Interviewer: The target is 3-oxoacyl-[acyl-carrier-protein] reductase FabG: MPHVRELFDLSGRVAVVTGGSRGLGLEIAEGLGEAGARVVVAARRAQWLGPAEEHLRARGIEVAAVACDVADPEQARRLVQVAVDRFGRLDVLVNNAGVSWGAPLEEMPLERWRQVLDVNLTGTFLVTQAAVPVMKAAGWGRIVNVASVAGLVGSPAEILDAVGYAASKGGVVALTRDLAVKLAPFGITVNAVAPGFFPTRMSEKLLERVGDRVVSRVPMGRLGREGDLKGVVVFLASEAARYVTGQVLAVDGGSTAV

The starting nanobody, numbered sequentially along its chain, is: QWQLVESGGGLVQAGGSLRLSCTASGFDFDDLDRAWYRQTAGNEREWVAFITSFMKKLYAKSVKGRFTISRDNAKNTVYLQMNSLKPEDTAVYYCATIAWDIVHWEEKDYWGQGTPVTVSS

In silico complex, binder last:
Amino acid sequence: MPHVRELFDLSGRVAVVTGGSRGLGLEIAEGLGEAGARVVVAARRAQWLGPAEEHLRARGIEVAAVACDVADPEQARRLVQVAVDRFGRLDVLVNNAGVSWGAPLEEMPLERWRQVLDVNLTGTFLVTQAAVPVMKAAGWGRIVNVASVAGLVGSPAEILDAVGYAASKGGVVALTRDLAVKLAPFGITVNAVAPGFFPTRMSEKLLERVGDRVVSRVPMGRLGREGDLKGVVVFLASEAARYVTGQVLAVDGGSTAV
Amino acid sequence: QWQLVESGGGLVQAGGSLRLSCTASGFDFDDLDRAWYRQTAGNEREWVAFITSFMKKLYAKSVKGRFTISRDNAKNTVYLQMNSLKPEDTAVYYCATIAWDIVHWEEKDYWGQGTPVTVSS
């Protein structure tokens, strides 16, 4: 029986994190690397990959950075191939790439609705579709989808007015559950985290004005911050979660429990 | 309206120095991470340096030890001190930031117009 601490060790694993150049994706990539994984970070905007790569390297993490539009099937396949070519395997896939677009329902442009679904939902499908054959051949895999509390519960317009985002993240929840059942026979788990409000790039001045309205609805009395998500993702990516599949874990300070 | 304006470029001999400036308007500069990028003709922009709102500094491998990024929040300005310049440092230098667009709940990239730097051998 391994020590409980050994269950969380990702040494020898290779993880791909989409949307990994900034924000929650970078925190997740960092956490996986701190647990021993070699990490591939992918982002559509190639210009932000350099700072992310240097940040991870400065922390002693072996990293490769790849420009990737997850909504493009060829780029999704190429992302997986880079992990295999560079590091010889792919064990953990974190589907974190996503976009949002907010507008009142009657003013939501169809093209923005489609864009959000395409990146958040179709992109999750495409990268997973590319990764699964590699994981099946190994008989081991971990897929962690980054959903949102917006995919679990509705939001008043003054908090979040982004119906396409909510729909896309609800779709990710459904996809998580269905793939978990289908992939379980192959030693692959599929789970999701559903973060609450994590405003890592919003100005403190804006946070003070908007944050009071949001924080009043969070039982823990604060918004998400750096360090609040990576441990949960490391757990779901590890041997500690080998009997956990099809689950959606809200990381939201209690917001969806009330 | 968000606006970033670079200045300080020019012609310099190899081994020389230049100091680039980027002044921001239309948002709270104190809270934003800032970056410098550069671009040679026919190539994609490449990252040069990054400074966080908490003054952590990161550099591309090709410029580490030669370039220094800094910020003066009172002037809404970020600087790039470029020393020991080489001909391969010839490029148009851009400053950039990422800010939250509160109208559409979207992170957006904001770029300046660029300032050219030429390093002669």
């Amino acid at each position: 029986m391994p020590h409980v601490r050994e269950l969380f060790d990702l040494s020898g694993r290779v993880a791909v994190v989409t949307g990994g150049s900034r924000g929650l994706g970078l925190e997740i990539a960092e956490g996986l690397g701190e647990a021993g994984a070699r990490v591939v970070v992918a982002a559509r905007r190639a210009q932000w990959l350099g700072p992310a790569e240097e940040h991870l390297r400065a922390r002693g993490i072996e990293v490769a950075a790849v420009a990737c539009d997850v909504a493009d099937p060829e780029q999704a396949r190429r992302l997986v191939q880079v992990a295999v070519d560079r590091f010889g395997r792919l064990d953990v896939l974190v589907n974190n790439a996503g976009v949002s677009w907010g507008a009142p329902l009657e003013e939501m442009p169809l093209e923005r609705w489609r864009q959000v679904l395409d990146v958040n939902l179709t992109g999750t499908f495409l990268v997973t579709q590319a990764a699964v054959p590699v994981m099946k051949a190994a008989g081991w895999g971990r897929i962690v989808n980054v959903a949102s509390v917006a995919g679990l519960v509705g939001s008043p317009a003054e908090i979040l007015d982004a119906v396409g985002y909510a729909a896309s993240k609800g779709g990710v929840v459904a996809l998580t559950r269905d793939l978990a059942v289908k992939l379980a026979p192959f030693g692959i788990t599929v789970n999701a985290v559903a973060p609450g409000f994590f405003p890592t790039r919003m100005s403190e001045k804006l946070l003070e004005r908007v944050g009071d309205r949001v924080v009043s609805r969070v039982p823990m009395g604060r918004l998400g911050r750096e360090g609040d998500l990576k441990g949960v993702v490391v757990f779901l990516a590890s041997e500690a979660a080998r009997y956990v599949t099809g689950q959606v874990l809200a990381v939201d300070g209690g917001s969806t429990a009330v | 309206q968000w606006q970033l304006v670079e200045s300080g470029g020019g012609l310099v001999q190899a081994g020389g120095s230049l100091r680039l400036s980027c002044t921001a308007s239309g948002f709270d500069f104190d809270d934003l991470d800032r970056a410098w990028y550069r671009q040679t003709a026919g190539n994609e922009r490449e990252w040069v340096a990054f400074i966080t709102s908490f003054m952590k500094k990161l550099y591309a491998k090709s410029v580490k030890g030669r370039f220094t990024i800094s910020r003066d929040n009172a002037k809404n300005t970020v600087y790039l001190q470029m020393n020991s310049l080489k001909p391969e440092d010839t490029a148009v230098y851009y400053c950039a930031t990422i800010a939250w667009d509160i109208v559409h709940w979207e992170e957006k990239d904001y770029w300046g117009q660029g300032t050219p730097v030429t390093v002669s051998s």

Designer: All structures and effects here are computed predictions, not measurements, and real binding may differ.

Interviewer: Is Trp100→Tyr, in the binder's CDR3 loop, likely to strengthen binding?

Designer: The starting design has no reliable pose, so Trp100's contacts are unknown. But yes, likely, and this candidate becomes the current lead. Tyr100 rests against Arg201 and Met202 in a target loop, where its smaller aromatic ring may fit more easily.

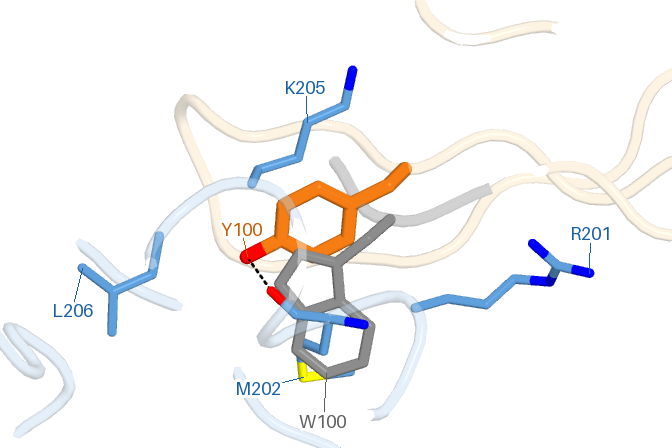
Trp100→Tyr, with the old side chain gray, the new one orange, and target residues Arg201, Met202, Lys205 and Leu206 blue. Only one of the repeated predictions is pictured each time, with dashes for its possible hydrogen bonds; the text goes by what most predictions agree on, which may be fewer bonds.

Interviewer: In CDR2, Leu58 touches target Pro51 and His55. Is binding preserved, improved or reduced following Leu58→Tyr?

Designer: Reduced, in the prediction, so leucine stays. The candidate has no dependable pose; perhaps the larger ring is hard to accommodate in this version of the binder.

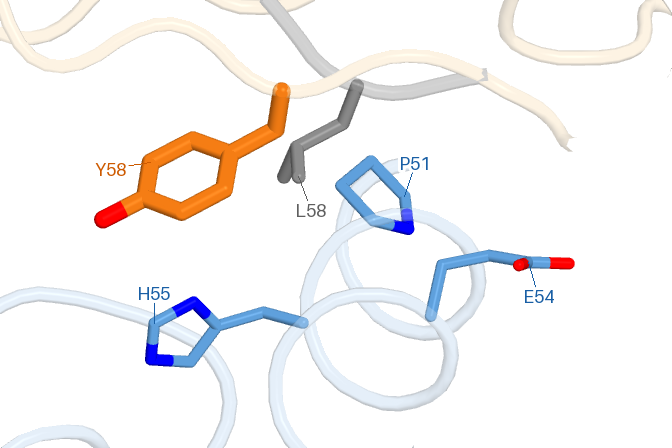
Leu58→Tyr beside target Pro51, Glu54 and His55.

Interviewer: True or false: Tyr100→Arg, replacing the ring against target Arg201 and Met202, changes binding very little.

Designer: False; predicted binding deteriorates, and the binder's placement becomes uncertain. Arginine gives up the ring and would bring a positive charge near target Arg201, which may repel it.

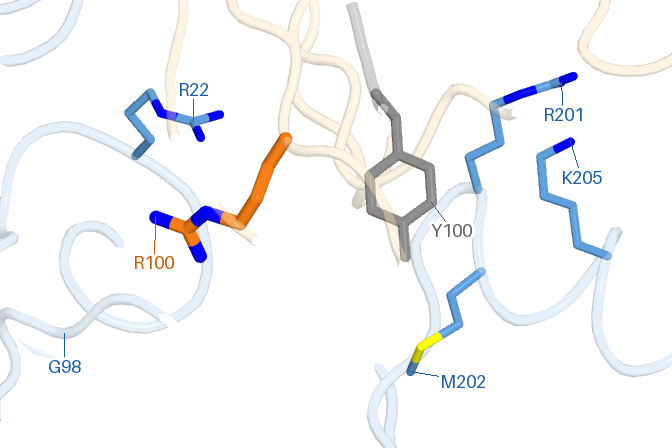
Tyr100→Arg with target Arg22, Arg201, Met202 and Lys205.

Interviewer: CDR3's Trp105 packs against target Gly102, Ile159, Leu160 and Leu206, and its backbone hydrogen-bonds to target Ser100. Is the interaction likely to be reinforced by Trp105→Gly?

Designer: No, likely undermined severely. No convincing pose remains. Glycine probably leaves that largely hydrophobic patch uncovered and makes the loop more flexible.

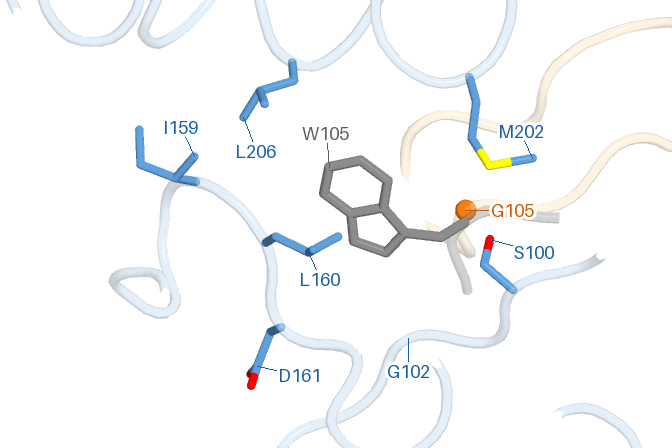
Trp105→Gly laid onto the earlier pose, among target Ser100, Gly102, Ile159, Leu160 and Leu206.

Interviewer: Its neighbour His104 leans on target Trp101 and shares a backbone hydrogen bond with target Gly102. Is His104→Trp likely to strengthen binding?

Designer: No, it probably weakens it greatly. The binder cannot be placed reliably, and the double ring may not fit where the two backbones meet.

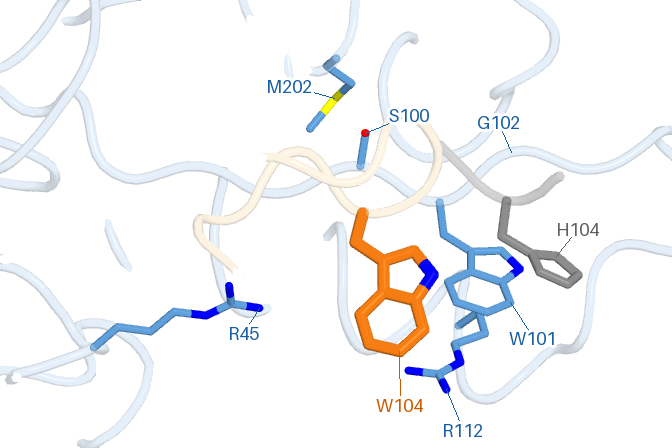
His104→Trp laid onto the earlier pose, near target Ser100, Trp101, Gly102 and Arg112.

Interviewer: CDR3's Glu107 forms a salt bridge with target Arg22, while Trp105 covers the hydrophobic patch. Is binding preserved, improved or reduced following Trp105→Gly/Glu107→Leu?

Designer: Sharply reduced, by prediction, with no trustworthy pose. Leucine cannot make the salt bridge, but the glycine mutation is very damaging alone, so the cost of losing Glu107 is unclear.

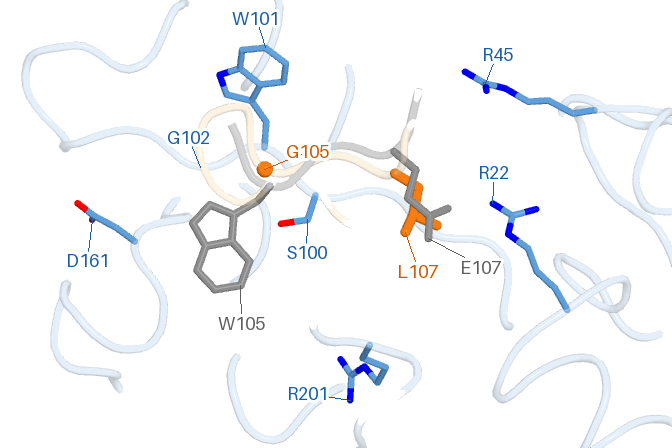
Trp105→Gly/Glu107→Leu with target Arg22, Arg45, Ser100, Trp101 and Gly102.

Interviewer: CDR2's Phe50 lies against Trp48 and Pro51 on a target helix, and His104 meets target Trp101 and Gly102. True or false: Phe50→Ile/His104→Tyr changes binding very little.

Designer: False; modelled binding deteriorates badly, and the pose is uncertain. Isoleucine may cover the helix less well, and tyrosine may crowd the backbone pairing, but this candidate cannot separate the two.

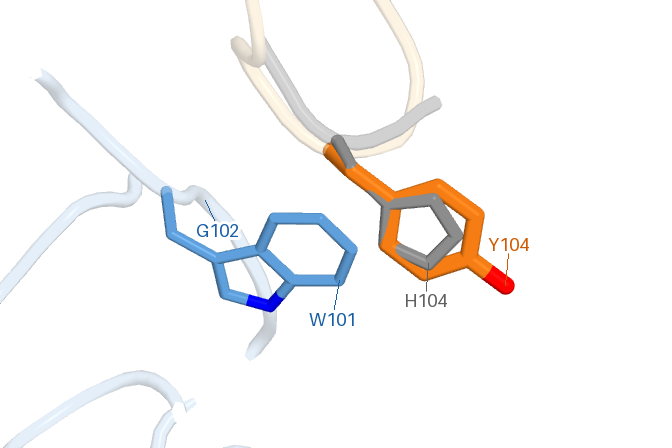
His104→Tyr beside target Trp101 and Gly102.

Interviewer: Is the interaction likely to be reinforced by His104→Met, which swaps the ring on target Trp101 for a flexible chain?

Designer: No, likely undermined, and by a lot. Again there is no clear pose. Bulk alone seems an incomplete explanation, so histidine's compact shape or polarity may matter.

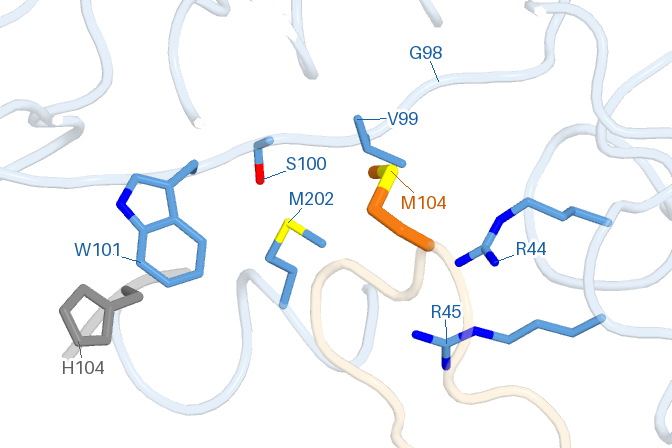
His104→Met laid onto the earlier pose, near target Arg45, Val99, Ser100 and Trp101.

Interviewer: CDR3's Ile98 touches target Arg22 and Trp48, and His104 sits on target Trp101. Is Ile98→Arg/His104→Asp likely to strengthen binding?

Designer: No, it probably makes it far weaker, leaving no credible pose. The new arginine could be repelled by target Arg22, while aspartate lacks a ring to lay on the tryptophan. Either or both may be responsible.

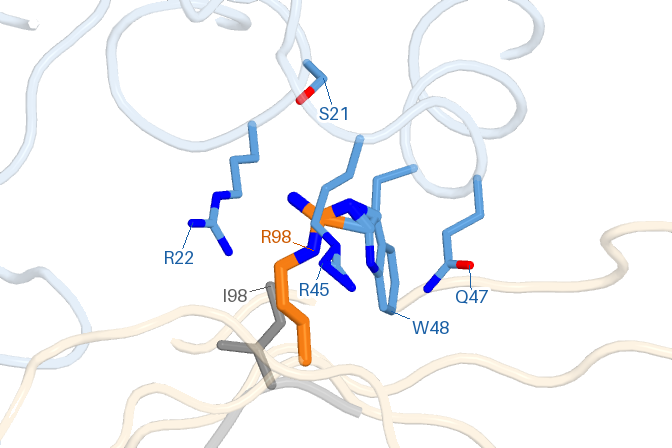
Ile98→Arg among target Arg22, Arg45, Gln47 and Trp48.

Interviewer: CDR1's Leu32 only grazes target Arg201, whereas Tyr100 rests on both it and target Met202. Is binding preserved, improved or reduced following Leu32→Asn/Tyr100→Phe?

Designer: Preserved, as predicted here, and the current lead stays. Asn32 makes no consistent contact. Phe100 keeps Arg201 but loses Met202, and binder Asp33 loses its packing and salt bridge with Arg201. The tyrosine hydroxyl appears dispensable, at least in this pairing.

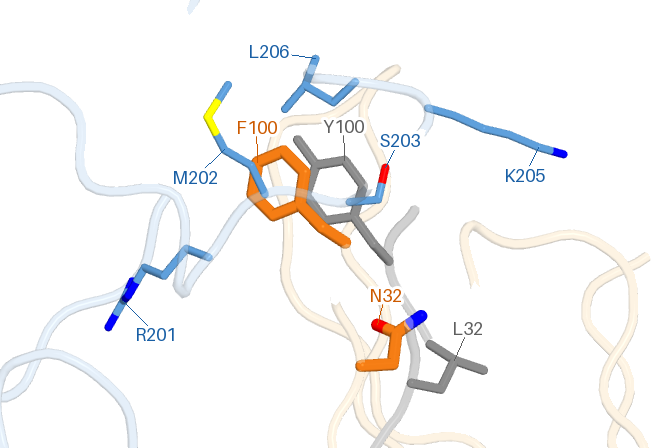
Leu32→Asn/Tyr100→Phe with target Arg201, Met202, Ser203, Lys205 and Leu206.

Interviewer: In the current lead, Asp33 still has those contacts with target Arg201. True or false: Asp33→Tyr changes binding very little.

Designer: True, in the prediction, so it is not carried forward. Tyr33 instead packs against target Arg22 and Trp48 and hydrogen-bonds to the backbone of target Gly23. These contacts plausibly offset the lost salt bridge.

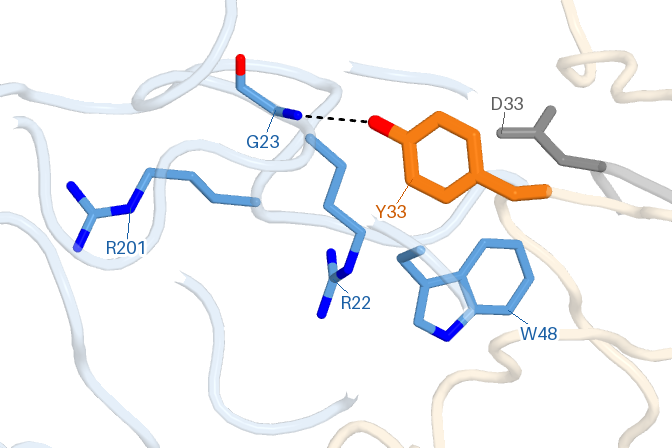
Asp33→Tyr among target Arg22, Gly23, Trp48 and Arg201.

Interviewer: Leu32 brushes target Arg201, and His104 pairs with target Gly102. Is the interaction likely to be reinforced by Leu32→Asp/His104→Asp?

Designer: No, likely undermined heavily, with no settled placement. That fits the earlier histidine replacements, though a new charge at binder position 32 could also contribute.

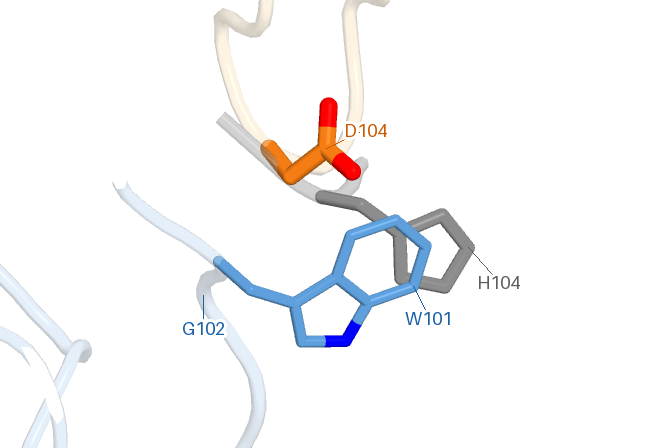
His104→Asp laid onto the earlier pose, beside target Trp101 and Gly102.

Interviewer: Neither Arg34 in CDR1 nor Met55 in CDR2 consistently touches the target. Is Arg34→Met/Met55→Asn likely to strengthen binding?

Designer: Yes, likely by a large margin, and this becomes the current lead. Neither new residue makes a lasting target contact, so the contacts don't explain the gain. One or both mutations might help the binder's loops adopt a suitable shape.

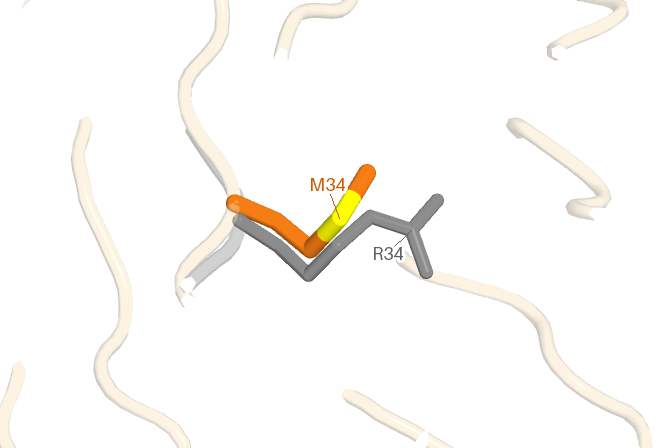
Arg34→Met, with no target residue close enough to be drawn.

Interviewer: Leu58 now touches target Pro51, Glu54 and His55. Is binding preserved, improved or reduced following Leu58→Tyr in this background?

Designer: Greatly improved, by prediction, making this the current lead. Tyr58 lies along target Gly50, Pro51 and Glu54 and hydrogen-bonds to that glutamate, which leucine's side chain cannot do. In the binder's framework, Tyr37 shifts its hydrogen bond from the backbone of target Gln47 to its side chain, and Trp47 moves from target Gly50 to Ala46 and Gln47. Binder Asp31 also no longer sits near the like-charged target Glu204.

The same mutation is unfavourable without Met34 and Asn55, so one or both may position the binder to use the ring.

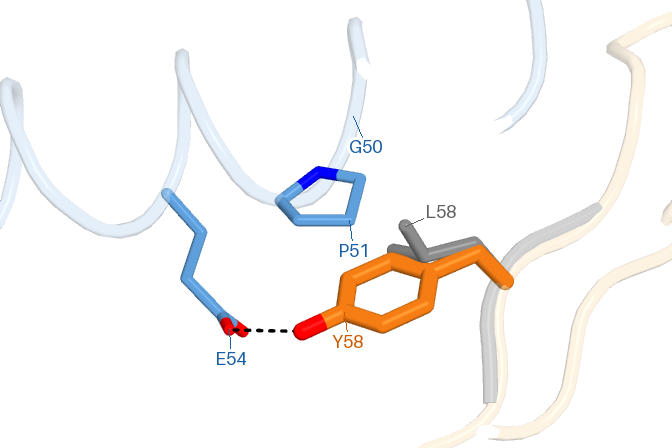
Leu58→Tyr with the old binder laid onto the new pose, beside target Gly50, Pro51 and Glu54.

Interviewer: His104 still meets target Trp101 and Gly102. True or false: compared with the current lead, His104→Tyr changes binding very little.

Designer: False; expected binding deteriorates steeply, and no reliable pose survives. This time tyrosine acts alone, suggesting that a larger ring cannot reproduce histidine's fit, even with a polar hydroxyl.

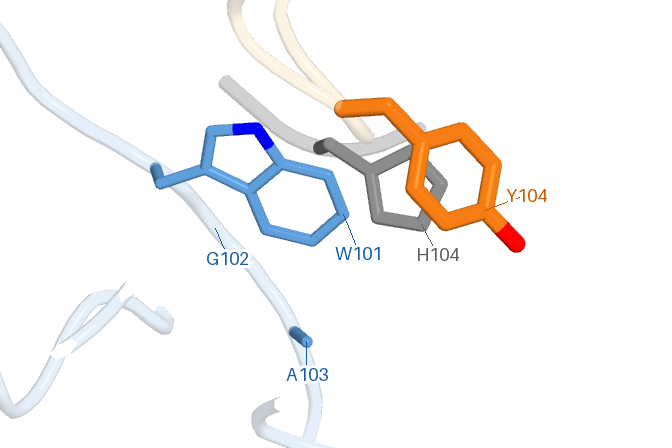
His104→Tyr near target Trp101, Gly102 and Ala103.

Interviewer: Leu32 now has no persistent contact with the target. Is the interaction likely to be reinforced by Leu32→Asp?

Designer: No, likely undermined severely, and the placement becomes doubtful. Direct contacts offer no explanation. Since asparagine is tolerated in an earlier pairing, the negative charge may be the trouble, perhaps distorting a CDR1 already rich in aspartates.

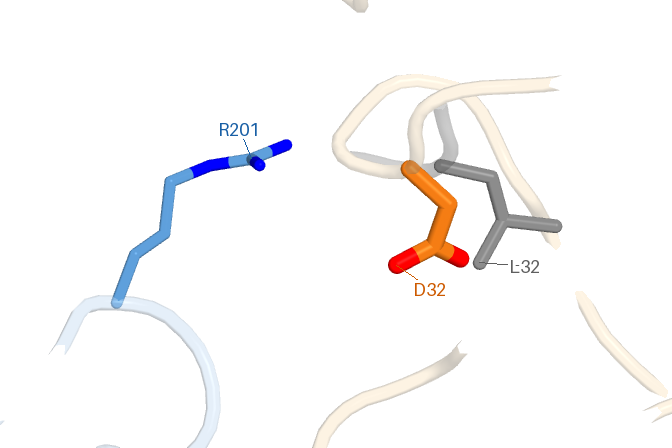
Leu32→Asp laid onto the earlier pose, with target Arg201.

Interviewer: Asp33 touches target Trp48 and forms a salt bridge with target Arg201, while Tyr58 holds the target helix around Glu54. Is Asp33→Arg/Tyr58→Ala likely to strengthen binding?

Designer: No, it probably weakens it drastically, with no dependable pose. Arginine would face a like charge, and alanine gives up both the ring and its hydrogen bond. Neither can be blamed individually.

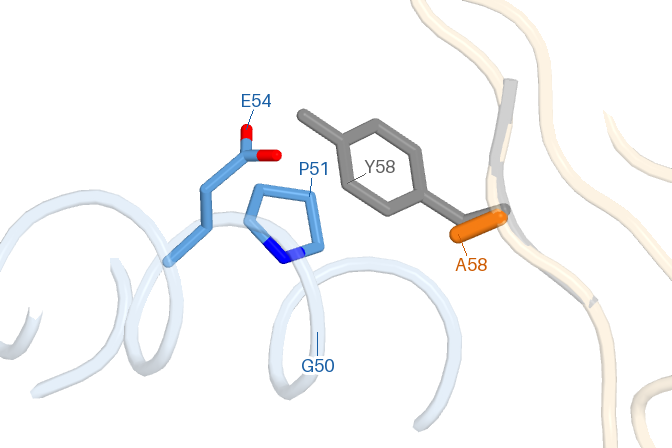
Tyr58→Ala laid onto the earlier pose, beside target Gly50, Pro51 and Glu54.

Interviewer: Which candidate ranks best overall?

Designer: The one carrying Arg34→Met/Met55→Asn/Leu58→Tyr/Trp100→Tyr. It has a confidently modelled interface and is predicted to bind far better than the start: QWQLVESGGGLVQAGGSLRLSCTASGFDFDDLDMAWYRQTAGNEREWVAFITSFNKKYYAKSVKGRFTISRDNAKNTVYLQMNSLKPEDTAVYYCATIAYDIVHWEEKDYWGQGTPVTVSS

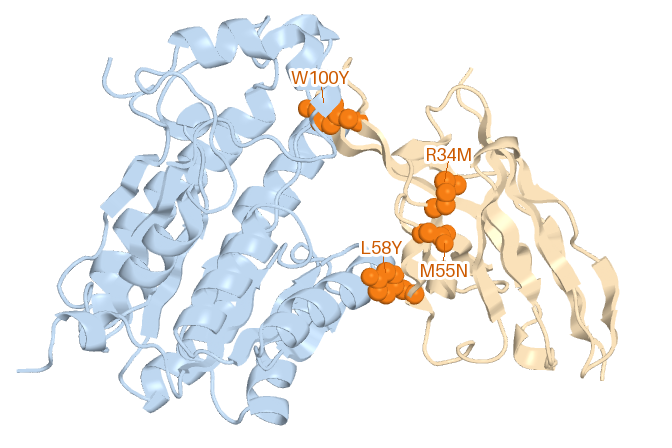
The whole final complex, with the target pale blue, the binder pale orange and side chains that differ from the start as orange spheres.

Interviewer: What does this target want from a binder?

Designer: The predictions favor a CDR3 with well-fitted rings: His104 against target Trp101 and Gly102, Trp105 over target Leu160 and Leu206, and tyrosine, or possibly phenylalanine, at position 100 near target Met202. Acidic side chains complement the target's arginines, with Glu106 meeting Arg112, Glu107 meeting Arg22 and Arg45, and Asp109 meeting Arg44 and Arg45, though no candidate isolates their value.

Along the target helix from Ala46 to Glu54, the favored binder presents aromatic Tyr37, Trp47, Phe50 and Tyr58, the last helping once Met34 and Asn55 are present. Binder position 33 appears to accept aspartate or tyrosine.

The predictions argue against replacing His104, stripping away Trp105's ring or putting aspartate at binder position 32. They also disfavor arginine facing this arginine-rich surface, most clearly at binder position 100 and possibly at 33 and 98.